Scientist: How does a small protein grip both an exposed strand, with backbone groups needing hydrogen bonds, and a helix that mixes charged and nonpolar side chains? That is the problem on this RNA polymerase Rpb5 N-terminal domain-containing protein from the grass family.

The target sequence is MNQFAPQQSSLAMDSGESSAASNAAHAAMAVDYAPEVAGCVSSMVDLGGAAGVESQRLFLARRTALEMLRDRGYSVPEDEIARTLPEFRAWWSETPEIERLSFSTTLASDESNKVRIVFCPPEPVKIAAIREVYVRIKEENLSCLILILQSKITARARESIKEMFKFKVDVFQVSFL

The starting 63-residue minibinder is MIFKVNIQTLDENGREKDYLASVDAESFEEVIEVIREELRRRGLRLRSIAIGYEGRQRSVKID

Predicted structure:
């Protein structure tokens, strides 16, 4: 039983009837007697626009990367791959932080062989972004990094990947996946 | 409690429309009832719903 969630602003919309409106407004006082409040929708956004496109791209790219890892013999929980787009969007919208898309695992046959999927934010990828990724993963002793970009990467940033990481780094654009 | 909800619907012309909603409710079951009422008000038919709260999820396909 929801204790309190009245929808005050939209429910207080008096139609401005002009003539006997003052006494009709008196009846409107009784209308403000809110019913027992069950839960309410506090927001509802159509996903046909840019936000829907972005979340769908992230969903598809992440699932494709996880499927690729599974096909390569890495241990990937089936529920990570089986998640539907609606389930992903509900999960993602709770805390839409790029770090939540990351996923680390090992080869099923060799737990010392570690791989991590890292998504970059939508801004253009410069050397500083690559350094931030390095700092974030440096203690994990990875054998491979899968880096998924939402935007362009500069030539200098791409070269820095080769210099900074002593293991394989596969770079993908989110739209290719 | 604020639930994050992805909703697949059909409009009166049979076009699919997806929504992301935030719902203030006390349980996953209440969320479904709240969404059903909101969709009725909008003239939309519910096809499926995915509900998330604090890392927990519940999903239901509707007839």

Colleague: All structures and outcomes here are computed predictions, and real binding may differ. The binder's second strand pairs with the target's strand from Cys40 to Asp46, while its other strands face the target's helix from Pro86 to Glu94.

Scientist: What do Ala21→Tyr in the binder's second strand and Gln57→Glu in its fourth do together?

Colleague: That design scores far below the start. Ala21 originally rests against the target's Met44, and Gln57 hydrogen-bonds to the backbone of its Glu87. The variant cannot be placed reliably, so crowding by tyrosine and repulsion between glutamates are only guesses.

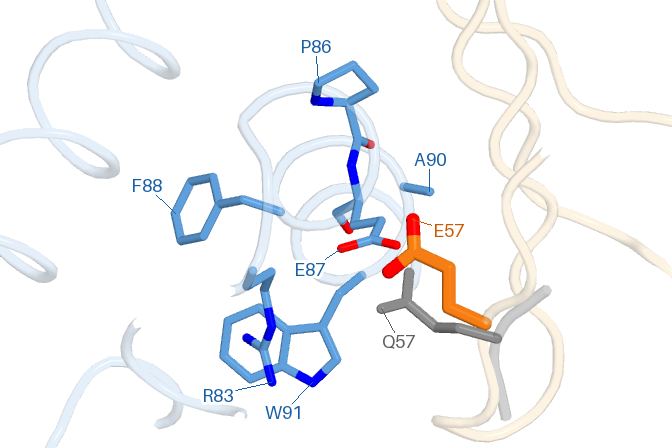
Gln57→Glu is overlaid near the target's Glu87 and Trp91, with the old side chain gray, the new one orange and target residues blue. In every panel, a dashed line is a polar contact in that particular model; the text goes by what most predictions agree on, which may be fewer bonds.

Scientist: And Leu39→Glu in the helix, with Gly55→Glu in a loop?

Colleague: Predicted affinity falls sharply. Leu39 only grazes the target's Met44, while Gly55 makes a backbone hydrogen bond to its Glu94. Again the binding mode is uncertain. Glutamate might disturb the binder's core or a turn that needs glycine's flexibility.

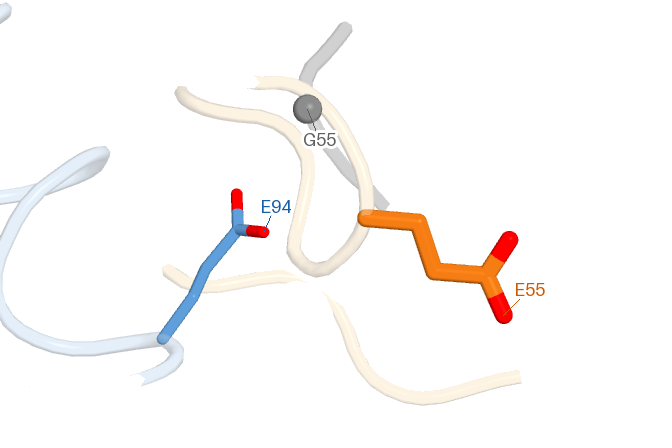
Gly55→Glu is overlaid beside the target's Glu94.

Scientist: What about Leu20→Glu with Ala21→Val, both in the second strand?

Colleague: The pair is predicted to be harmless, scoring about level with the start, which stays the current lead. Glu20 loses contact with the target's Ser93 but keeps the backbone bond to Val45. Val21 meets the target's Val41 instead of Met44. Preserved strand pairing may explain the tolerance.

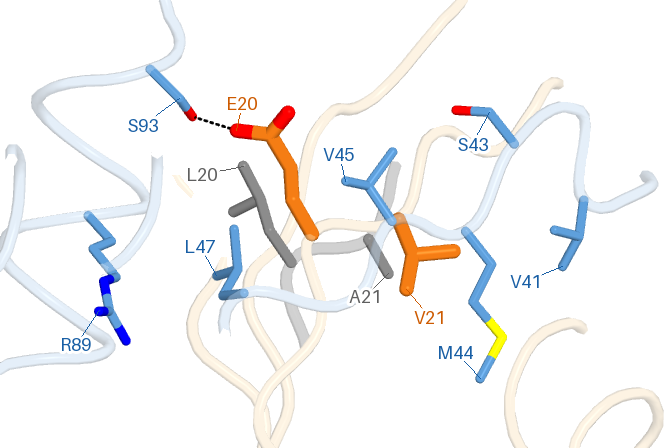
Leu20→Glu and Ala21→Val appear with the target's Val41, Met44, Val45 and Leu47.

Scientist: How about Ala21→Arg, with Ile51→Val in the third strand?

Colleague: It is far inferior by the score, with no dependable placement. Ile51 is marginal to the target's Ala90 to begin with. Ala21's spot against the target's Met44 may admit valine but not arginine or tyrosine, though each comes with another substitution.

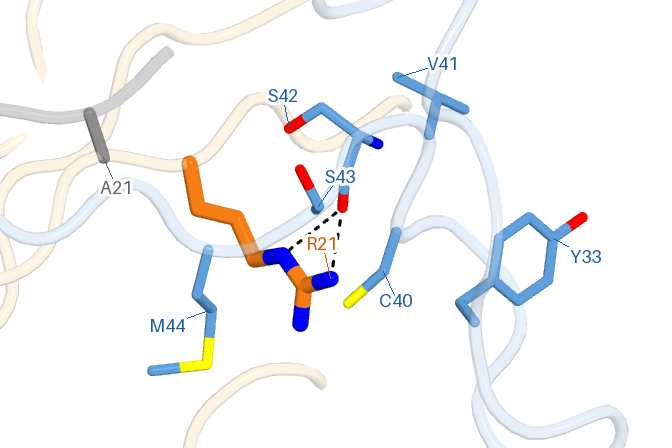
Ala21→Arg is shown near the target's Val41 and Met44.

Scientist: What happens with Glu37→Arg in the helix and Tyr53→His in the third strand?

Colleague: Predicted affinity rises greatly, making this the current lead. The binder's Glu37 has no consistent partner, whereas Arg37 hydrogen-bonds to the backbone of the target's Val37 and Gly39. Arginine's long reach and several donors suit exposed loop carbonyls. His53 gives up tyrosine's backbone bond to the target's Glu94, so arginine is the likelier contributor, though it is not isolated.

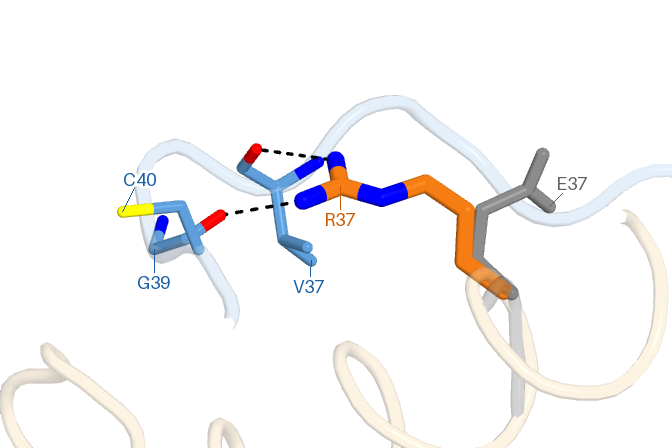
Glu37→Arg is overlaid beside the target's Val37, Gly39 and Cys40.

Scientist: With those kept, what do Lys4→Tyr in the first strand and Asp18→Ala in the second do?

Colleague: They are predicted to impair binding severely. Tyr4 still touches the target's Ser93 and Glu94, and Ala18 still pairs with its Leu47, so the contacts explain little. Losing charges complementary to the target's Glu94 and Arg89 may matter.

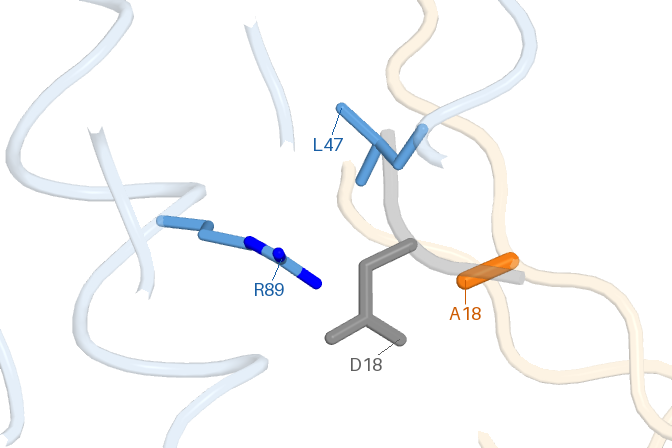
Asp18→Ala is shown with the target's Leu47 and Arg89.

Scientist: And Ile2→Arg with Ala25→Val, in those same strands?

Colleague: That scores below the current lead. Old and new residues alike only skim the target's Ser42 and Gly39. The binder's Glu30 loses its bond to the Gly39 backbone, but other bonds form, leaving the cause unclear.

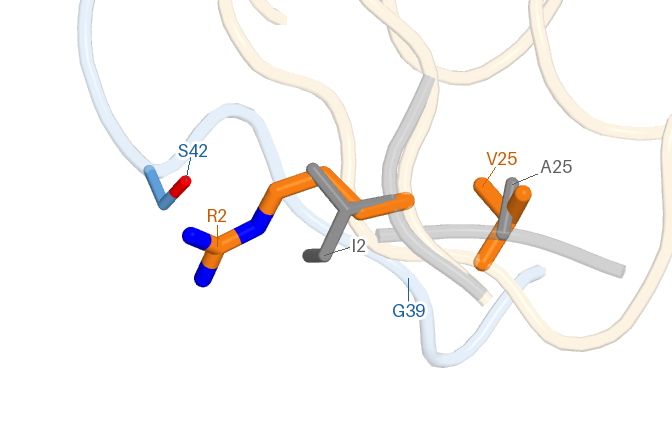
Ile2→Arg and Ala25→Val appear with the target's Ser42 and Gly39.

Scientist: What about Arg37→Glu, with Ala50→Phe in the third strand?

Colleague: Predicted affinity drops steeply. Glutamate cannot replace arginine's bonds to the target's loop. Phe50 still meets the target's Pro86 and Glu87, but the binder's Ser59 loses its hydrogen bond to Glu87, perhaps displaced by the ring. Either substitution could be responsible.

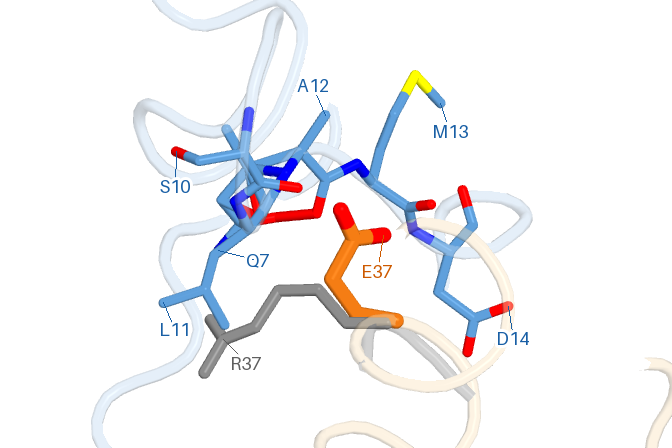
Arg37→Glu is shown in an overlay with the target's Gln7 and Ser10 through Asp14.

Scientist: How do Tyr19→Gln and Asp24→Ser fare, along the second strand?

Colleague: They are predicted to be harmful. Tyr19 spans the target's Met44, Val45 and Asp46, and glutamine no longer reaches Asp46. Ser24 keeps the backbone bond to the target's Cys40. A broad ring may simply cover this strand better.

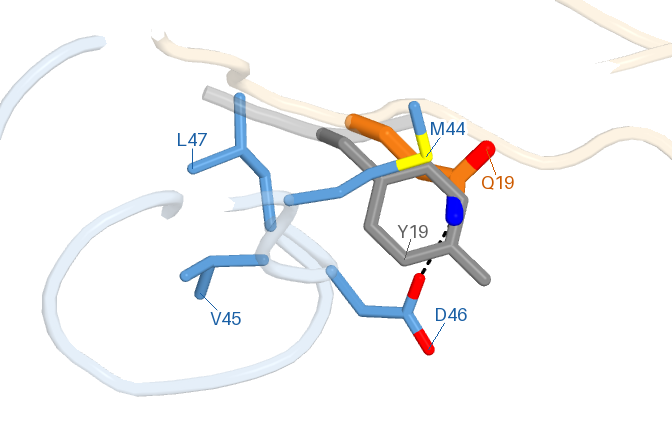
Tyr19→Gln is shown against the target's Met44 through Leu47.

Scientist: And Glu33→Gln in the helix, with Arg56→Ser in the fourth strand?

Colleague: The design is inferior by the score. Gln33 actually makes fuller contact with the target's Val37, and position 56 stays on the fringe of its Glu94, so the contacts give no clear reason.

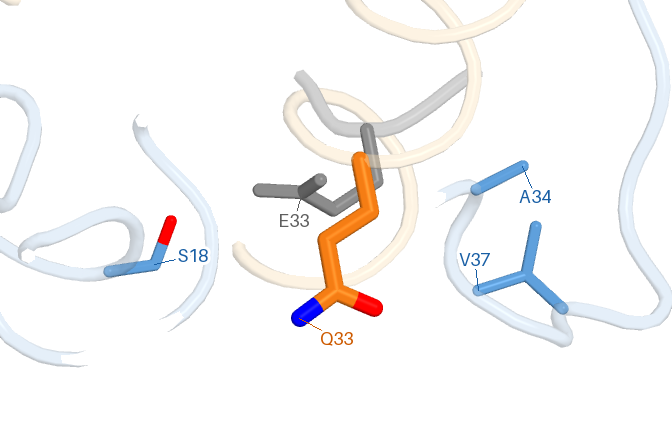
Glu33→Gln appears with the target's Ser18, Ala34 and Val37.

Scientist: What does Arg56→Thr do alone?

Colleague: It is predicted to impair binding. Neither side chain has much contact with the target's Glu94. Arginine may offer longer-range attraction to this acidic helix, or stabilize the binder, which would fit the serine result too.

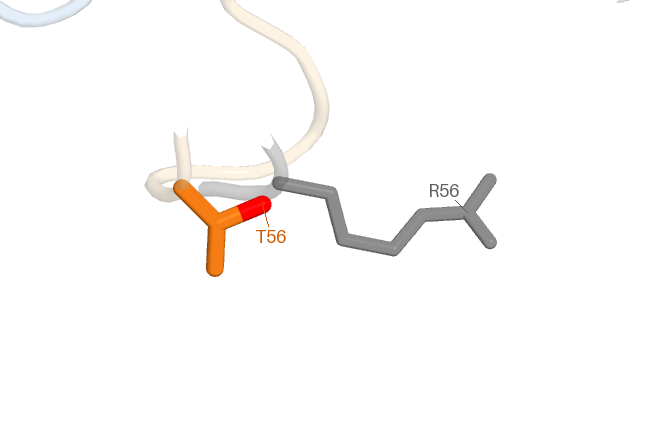
Arg56→Thr is shown with no target residue close enough to draw.

Scientist: What about Leu20→Phe with Ile51→Tyr?

Colleague: The pair scores below the current lead. Phe20 keeps the target's Val45 and Leu47 but loses Ser93, and Tyr51 remains marginal to its Ala90. Glu20 also loses Ser93 without evident cost, so awkward aromatic bulk is a more plausible cause.

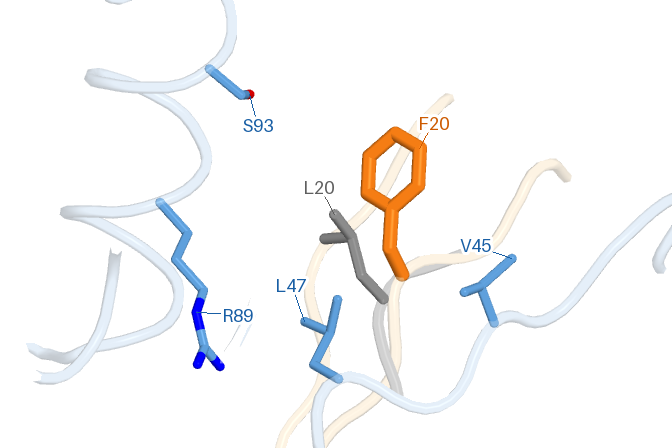
Leu20→Phe is shown among the target's Val45, Leu47, Arg89 and Ser93.

Scientist: And Glu30→Asp in the helix, with Gln57→Val?

Colleague: This is superior by the score and becomes the current lead. Gln57 only brushes the target's helix in the previous lead, whereas Val57 settles against its Glu87 and Trp91. Valine favors strands and offers a compact nonpolar surface to tryptophan. The shorter Asp30 loses the bond to the target's Gly39 but still touches Val37. Their separate effects are unknown.

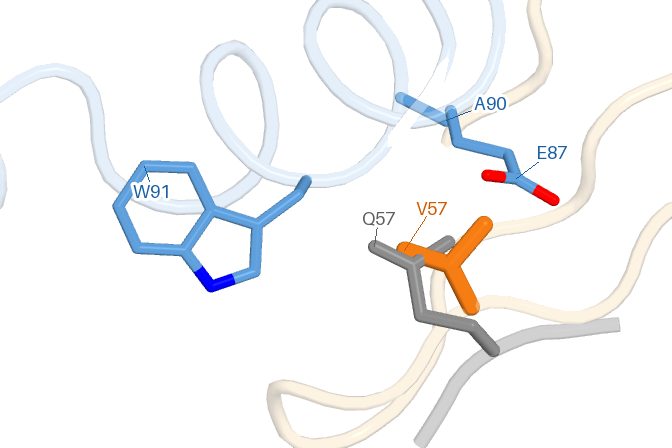
Gln57→Val appears with the target's Glu87, Ala90 and Trp91.

Scientist: What about Gly52→Ala alone, in the third strand?

Colleague: It is predicted to be helpful and is carried forward. Glycine hardly reaches the target's Ala90 and Glu94, while alanine contacts both. The methyl group probably fills a small gap and may also stiffen the strand.

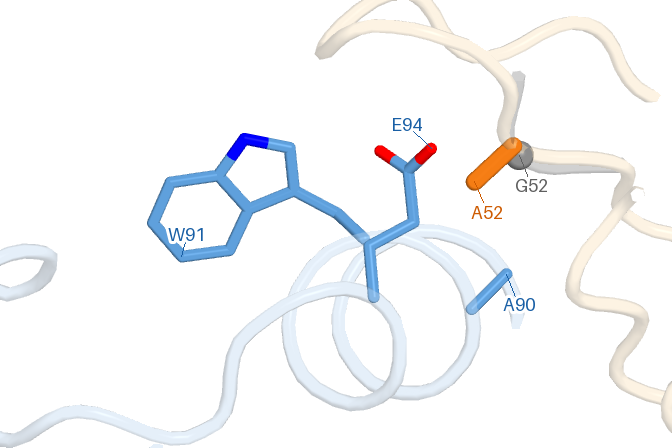
Gly52→Ala is shown facing the target's Ala90, Trp91 and Glu94.

Scientist: From there, what do Glu33→Lys and Ala50→Val do?

Colleague: Predicted affinity falls. Lys33 still touches the target's Val37, and Val50 adds its Ala90 to Pro86 and Glu87. However, the binder's Asp18 loses a salt bridge with the target's Arg89, and Ala52 loses Glu94. As with phenylalanine, extra bulk at 50 may shift the helix away, though lysine could contribute.

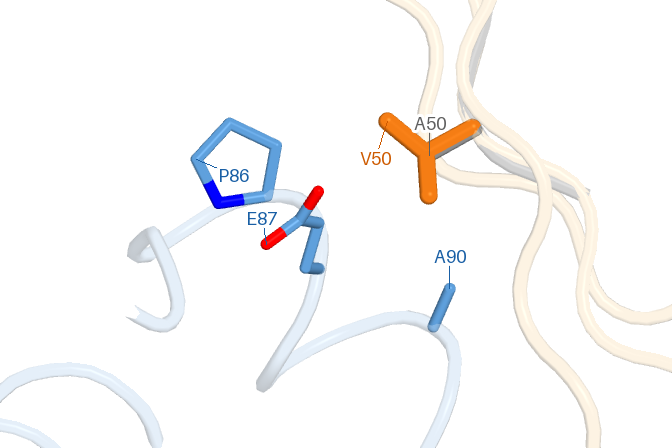
Ala50→Val is overlaid beside the target's Pro86, Glu87 and Ala90.

Scientist: And Leu20→Tyr with Val57→Met?

Colleague: That design is inferior to the current lead by the score. Both keep their old contacts, with Tyr20 adding the target's Arg89 and Met57 its Arg83. The contacts don't explain the loss, although both aromatics at 20 appear in lower-scoring designs.

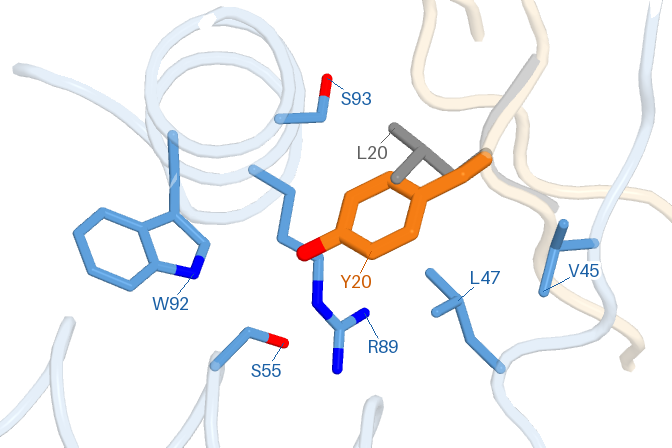
Leu20→Tyr is shown with the target's Val45, Leu47, Arg89 and Ser93.

Scientist: Which design is best overall?

Colleague: The one combining Glu30→Asp, Glu37→Arg, Gly52→Ala, Tyr53→His and Gln57→Val. It scores far above the start, with a confidently predicted interface.

Its sequence is MIFKVNIQTLDENGREKDYLASVDAESFEDVIEVIRRELRRRGLRLRSIAIAHEGRVRSVKID

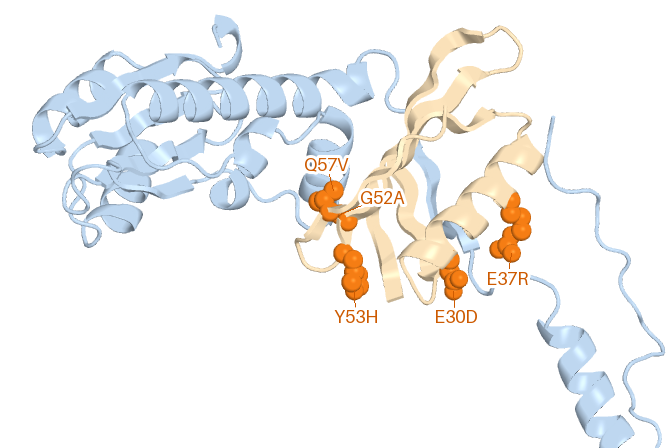
The final complex shows the target in pale blue, the binder in pale orange and the substituted side chains as orange spheres.

Scientist: So what does this target want from a binder?

Colleague: The predictions favor backbone pairing from binder positions 18, 20, 22 and 24 along the target's Cys40 to Leu47, with a broad ring at 19 and a small residue at 21. They favor arginine at 37, which in the final model bonds to the target's loop backbone and forms a salt bridge with its Glu36. Against the target's helix, they favor compact nonpolar side chains at 50, 52 and 57, with the binder's Lys4, Asp18, Arg56 and Ser59 retained.

They argue against aromatics at 20, bulk at 21 or 50, and glutamate at 55 or 57 near the acidic helix. Most of this rests on paired substitutions; only the preferences for Ala52 and Arg56 come from single ones.